# Substitutions in a minibinder against a CheW-like domain-containing protein

The target was a CheW-like domain-containing protein from Verrucomicrobiota.

Target sequence: MENTTQLCTFELDGLLFGMDVLFIQEVIRCPNLAPVPLAPSTIEGLLNLRGQILTAIDLRVRLGLEERDAESSSPMLIIARAKTGESAFVVDSVGEVIEVSADTFEPAPSNVPEDIGEFLKGVHKLEHRLLHVLDADSTASFLSHDLQV

Starting binder sequence: SREEKIEKFKKELEDLLKKVPKEFKEILFQSFQLGYGAGVEPKELAEAIVKELPEYLDDELGKEFVKTVDKLADIFDDRLEQYKLLLRVIKNN

None of these binders was made or assayed, and all structures and effects on binding are predictions.

## 1. L80F

With L80F, in helix 5, the binder was expected to be about as strong as the starting design. Leu80 lay against the target's Asp146 and Leu147, and Phe80 met the same residues, while the binder's Lys84 also reached Leu147. The aromatic ring apparently offered little that leucine did not already supply, and the substitution was not kept.

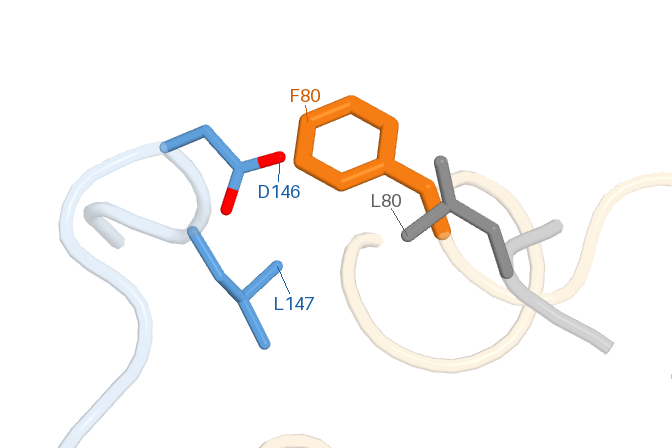
L80F, with the old side chain in gray, the new one in orange, and target residues Asp146 and Leu147 in blue. Throughout, dashed lines are the polar contacts of just the one model drawn; some don't hold up in repeat predictions, and the text doesn't count them.

## 2. A38G

The helix 2 substitution A38G left the expected binding essentially unchanged. The methyl group of Ala38 had rested on the target's Pro40, whereas glycine made no lasting contact with the target. This small nonpolar contact therefore seemed to contribute little. The starting sequence remained the best design so far.

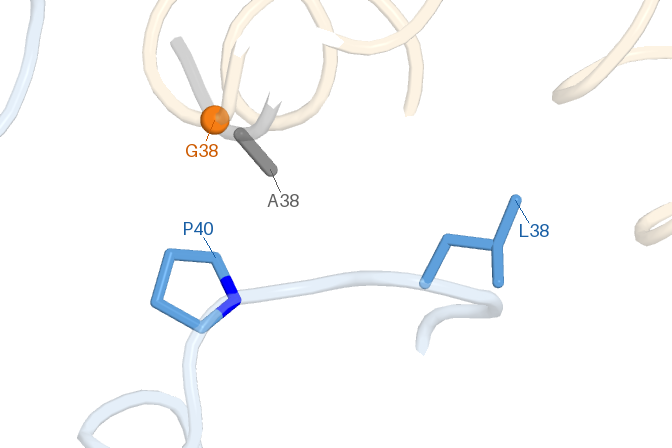
A38G in the binder, beside target residues Leu38 and Pro40.

## 3. E26I and E44L

This step combined E26I in helix 2 with E44L in helix 3, giving a variant expected to be a weaker binder. Glu26 had touched the target's Ile53, and Glu44 the target's Leu38. Although nonpolar replacements might seem suited to such partners, neither new side chain could be placed reliably in the model. The contacts thus did not explain the loss or assign it to either substitution, and both were dropped.

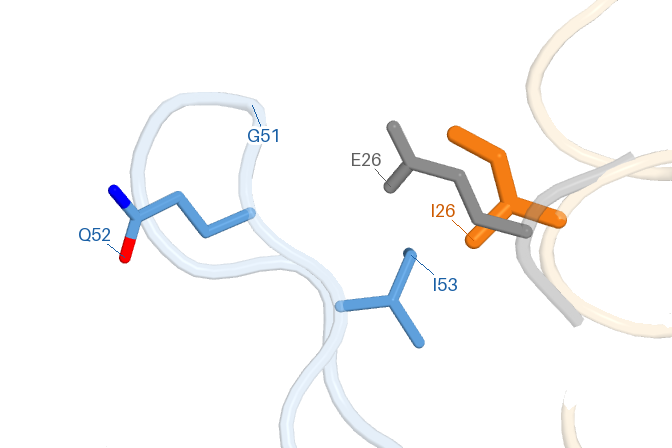
E26I in the binder, with target residues Gly51, Gln52 and Ile53.

## 4. L53Y

The variant carrying L53Y, in a binder loop, was expected to be a much stronger binder. Leu53 had only grazed the target's Pro35. Tyr53 formed a hydrogen bond to the backbone of that proline, and the neighboring binder residue Glu52 came to rest against it as well.

Tyrosine is longer than leucine and ends in a hydroxyl that can donate to a backbone carbonyl. That combination probably fastened the binder to a part of the target loop it had scarcely reached. L53Y was carried forward.

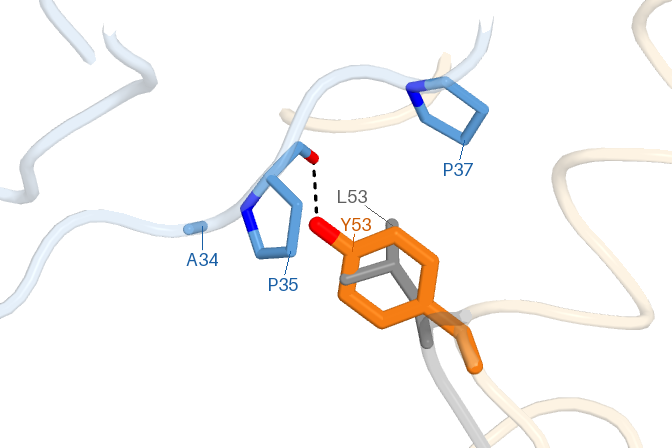
L53Y in the binder, near target residues Ala34, Pro35 and Pro37.

## 5. L34F

Adding L34F in helix 2 was expected to give a weaker binder than the best design so far. Leu34 sat among the target's Val36, Ile43 and Phe142. Phe34 still met Ile43 and Phe142 and extended to Thr55 and Leu143, but no longer touched Val36. The large, rigid ring may have fitted this hydrophobic patch less well than an aliphatic side chain, despite its wider reach. Leu34 was retained.

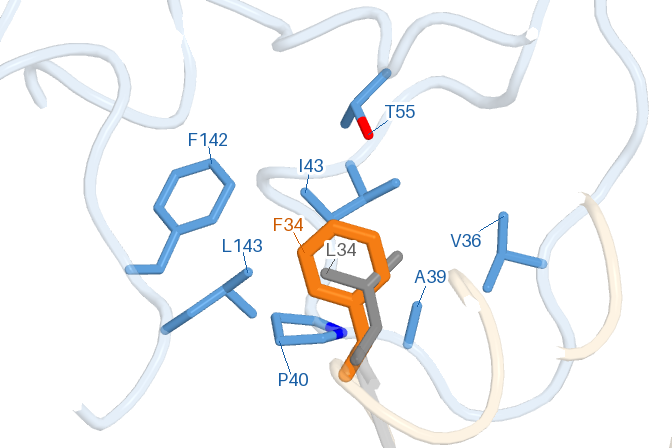
L34F in the binder, among target residues including Val36, Ile43, Thr55, Phe142 and Leu143.

## 6. L80F

L80F was tried again, now alongside Tyr53, and made no appreciable difference to the expected strength of binding. Like leucine, phenylalanine contacted the target's Asp146 and Leu147. Elsewhere, the binder's Gln30 lost its hydrogen bond to the backbone of the target's Ile53, with no evident net cost. The substitution was again set aside.

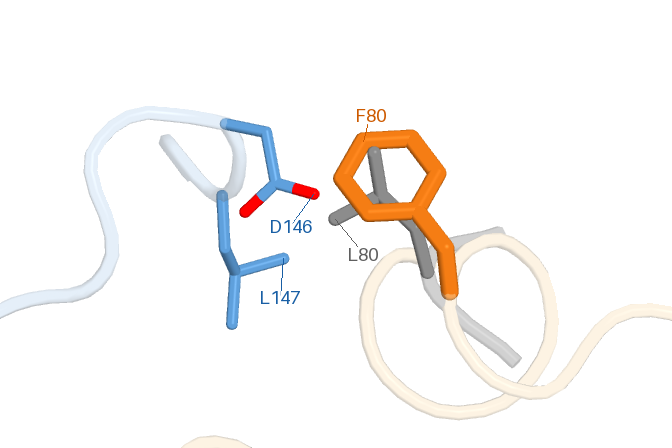
L80F in the binder, next to target residues Asp146 and Leu147.

## 7. L80E

L80E placed a charged side chain at the same position, and the result was expected to be a stronger binder. Glu80 stayed against the target's Leu147 but gave up the contact with Asp146. The binder's Gln33 shifted from the target's Leu143 to Asp146 and formed a hydrogen bond to the backbone of Leu147, which the binder's Lys84 now also touched. The bond from the binder's Gln30 to the backbone of the target's Ile53 was lost.

The benefit may have been indirect. Glutamate can lay its methylene groups against a leucine while leaving its carboxylate exposed, and here it seemed to favor a better placement of Gln33. L80E joined L53Y in the best design so far.

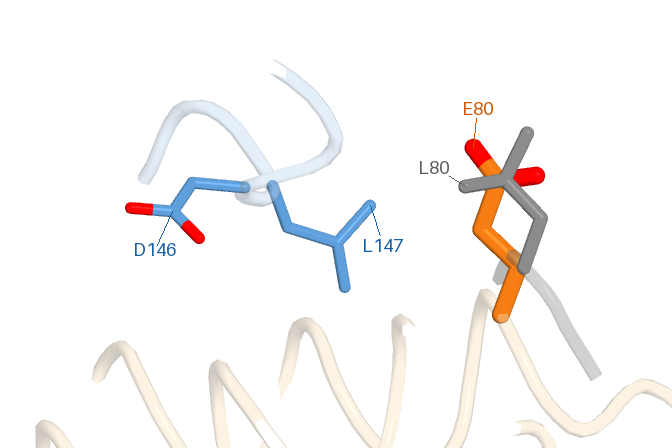
L80E in the binder, with target residues Asp146 and Leu147.

## 8. E80S

Shortening that side chain with E80S was expected to weaken the binder. Ser80 hardly reached the target's Leu147, and the binder's Gln33 lost both its contact with the target's Asp146 and its bond to the Leu147 backbone. A new contact between the binder's Tyr36 and the target's Ser144 evidently did not compensate. Polarity alone thus appeared insufficient, with the length or charge of glutamate also mattering. Glu80 was kept.

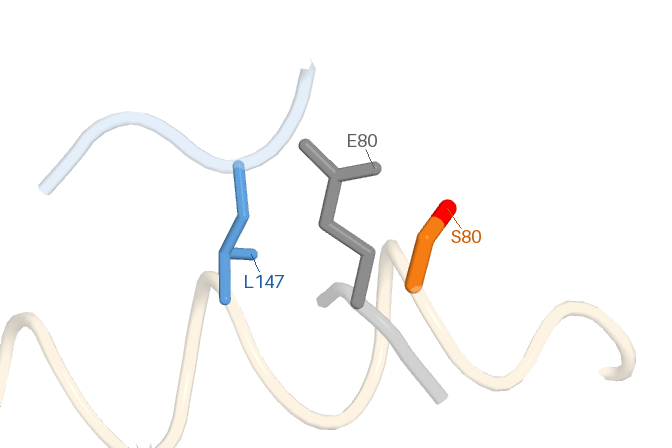
E80S in the binder, beside target residue Leu147.

## 9. L87W

A much weaker binder was expected from L87W, further along helix 5. Leu87 had bridged the target's Leu147 and Val149, but Trp87 touched only Leu147. Helix 2 of the binder was affected too: Phe29 parted from the target's Val149, Gln33 parted from its Asp146, and Gln30 lost a hydrogen bond to its Thr55. The indole was probably too bulky for this site and disturbed the seating of the target's C-terminal tail. The substitution was discarded.

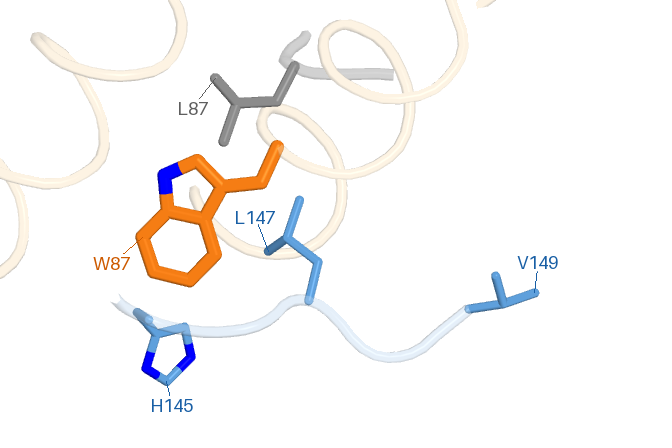
L87W in the binder, with target residues His145, Leu147 and Val149.

## 10. Y36R

After Y36R in helix 2, the design was expected to be a weaker binder. Arginine preserved the contact that Tyr36 made with the target's Leu147, but the binder's Phe29, Gln30 and Gln33 lost their respective interactions with the target's Val149, Thr55 and Asp146. A flexible, charged chain may have supported the surrounding interface less well than a flat aromatic ring. Tyr36 stayed in place.

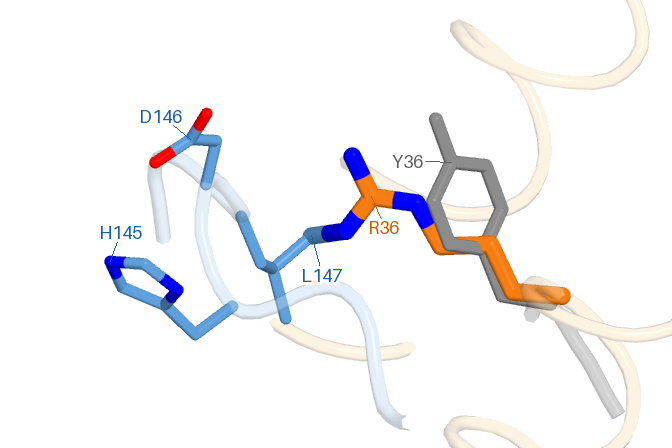
Y36R in the binder, near target residues His145, Asp146 and Leu147.

## 11. E26Q and L34I

Made together in helix 2, E26Q and L34I were expected to yield a stronger binder. Gln26 kept the contact with the target's Ile53 and added a hydrogen bond to the backbone of its Gly51. Ile34 touched the target's Val36 and Ile43, as leucine had, and also reached Ala39. The binder's Leu45 lost contact with the target's Leu38.

Unlike a carboxylate, the glutamine amide can donate a hydrogen bond to a backbone carbonyl, and isoleucine offers a different shape at the same size as leucine. Either change could have accounted for the gain, since neither was tried alone. Both were carried forward.

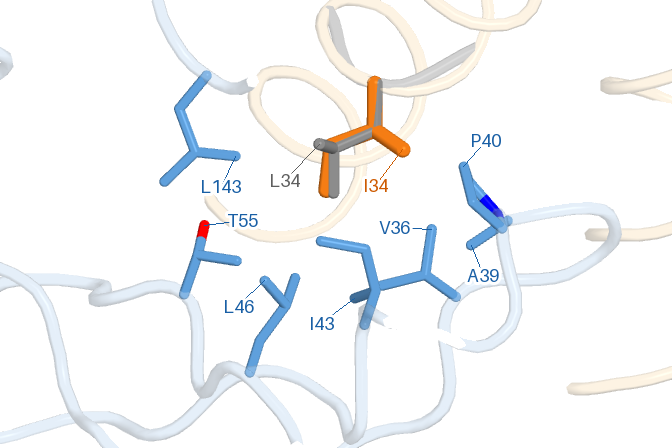
L34I in the binder, among target residues including Val36, Ala39 and Ile43.

## 12. E44F and E80I

The pairing of E44F in helix 3 with E80I in helix 5 was expected to bind more weakly than the best design so far. The glutamates had rested on the target's Leu38 and Leu147, respectively, whereas Phe44 only brushed Leu38, and Ile80 only brushed Asp146 and Leu147. The binder's Gln33 lost its hold on the target's tail, and Gln30 lost its bond to the target's Thr55.

The binder's Gln26, Ile27 and Gln30 gained interactions with the target's Ile53, but these apparently fell short of the losses. The change at Gln33 resembled that seen with E80S, although the effects of the two substitutions could not be separated. Neither was kept.

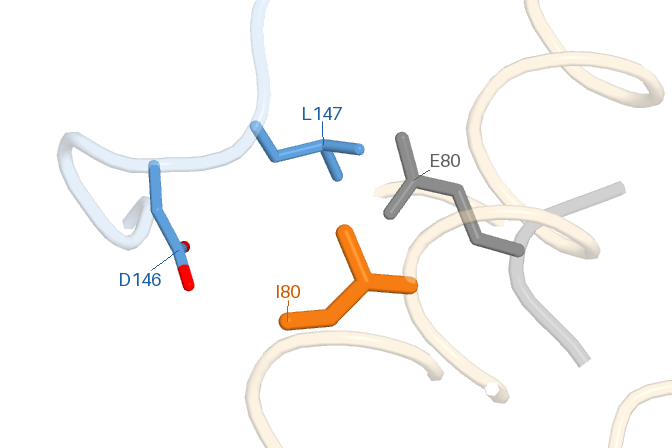
E80I in the binder, with target residues Asp146 and Leu147.

## 13. R88K

R88K, in helix 5, was expected to make the binder neither stronger nor weaker. Arginine and lysine each made only marginal contact with the target's Val149, consistent with a peripheral position that tolerated either positive side chain. Arg88 was retained.

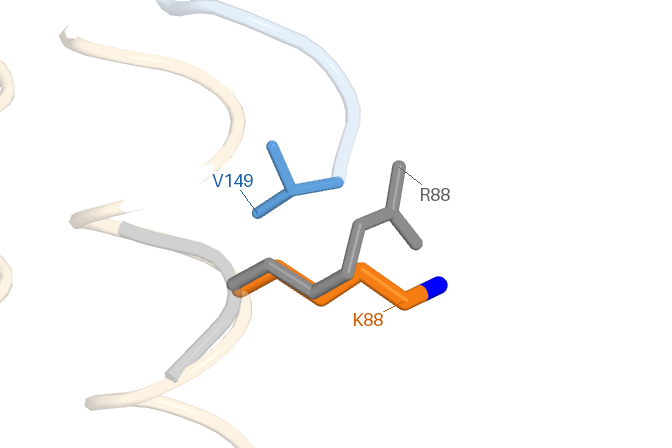
R88K in the binder, beside target residue Val149.

## 14. A48S

Expected binding stayed about the same with A48S in helix 3. Ser48 lay against the target's Pro37 and Leu38, just as alanine had. Serine was presumably small enough to fit, but its hydroxyl gained no hydrogen bond to the target. The best design so far was unchanged.

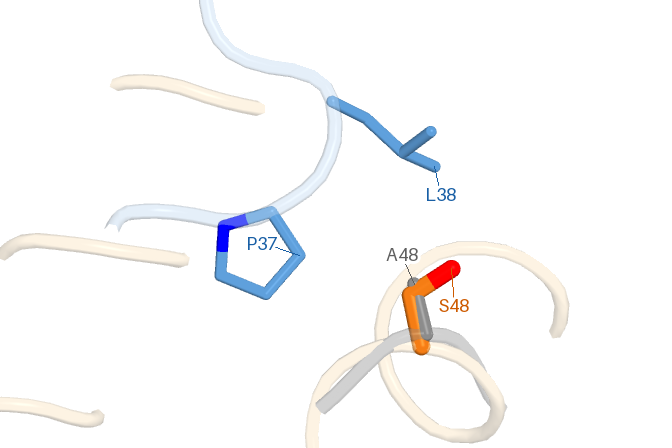
A48S in the binder, with target residues Pro37 and Leu38.

## 15. F29V and I34E

The variant with F29V and I34E, both in helix 2, was expected to be a far weaker binder. Phe29 had contacted the target's Val149, while the shorter valine found no stable partner. Glu34 remained beside the target's Val36 and Ile43 but lost Ala39. The binder's Gln33 and Lys91 also lost their bonds to the backbone of the target's tail, and its Arg88 touched Val149 in place of Leu87.

Putting a carboxylate in a hydrophobic patch and loosening the tail were both plausible costs, though their shares were unknown. Both substitutions were rejected.

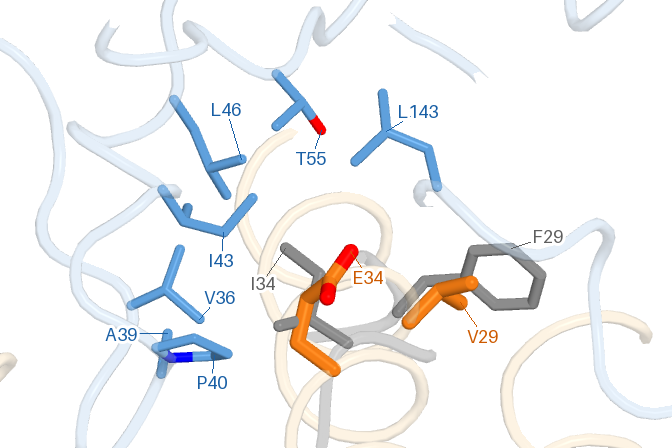
I34E and F29V in the binder, with target residues including Val36, Ala39 and Ile43.

## 16. Y53D

Y53D, in the binder loop, was expected to produce a weaker binder. Asp53 made no persistent target contact, so the hydrogen bond to the backbone of the target's Pro35 disappeared, as did the contact of the binder's Glu52 with that proline. The binder's Gln33 also left the target's Asp146, while Gln26, Ile27 and Gln30 gained interactions with the target's Ile53. Aspartate is short and, when charged, cannot donate a hydrogen bond, which supported the inference that tyrosine's reach and hydroxyl mattered. Tyr53 was kept.

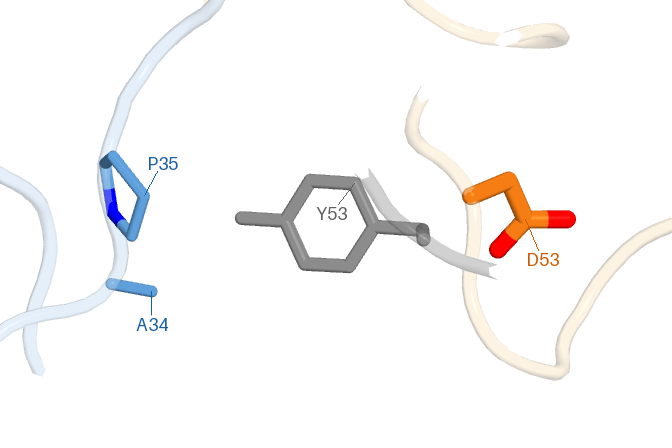
Y53D in the binder, near target residues Ala34 and Pro35.

## The best design and what the predictions favored

The best design overall came from step 11 and carried E26Q, L34I, L53Y and L80E. It was expected to be a much stronger binder than the starting design, and its interface was modelled with confidence.

Final binder sequence: SREEKIEKFKKELEDLLKKVPKEFKQILFQSFQIGYGAGVEPKELAEAIVKEYPEYLDDELGKEFVKTVDKLADIFDDREEQYKLLLRVIKNN

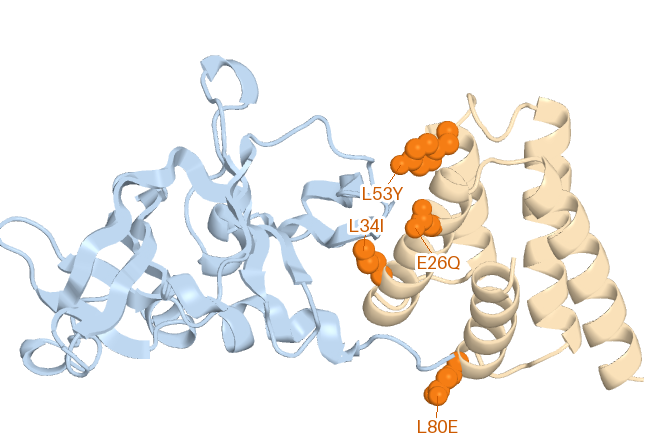
The final complex, with the target in pale blue, the binder in pale orange, and side chains that differ from the start as orange spheres.

Along the target loop from Pro35 to Ala39, the predictions favored a long hydrogen-bond donor at binder position 53, where tyrosine gave the largest gain. They also favored a medium-sized aliphatic side chain at position 34, facing the target's Val36 and Ile43. Nearby, the binder's Gln26 and Gln30 supplied amides that bonded to the target's Gly51 backbone and Thr55, although Gln26 was assessed only together with Ile34, and Gln30 was never varied.

At the target's tail, from Asp146 to Val149, the preferred binder had aromatic Tyr36, aliphatic Leu87 and acidic Glu80, with Phe29 against Val149 and with Gln33 and Lys91 bonding to the backbone. The small changes tried at binder positions 38, 48 and 88 mattered little.

The predictions disfavored bulky rings at binder positions 34 and 87, arginine at 36, and short polar residues at 53 and 80. Paired substitutions also fared poorly when they replaced interface glutamates with hydrophobic residues, or combined a charge at 34 with a smaller side chain at 29. Overall, the models favored well-fitted nonpolar contacts and hydrogen bonds to the target's backbone over added hydrophobic bulk.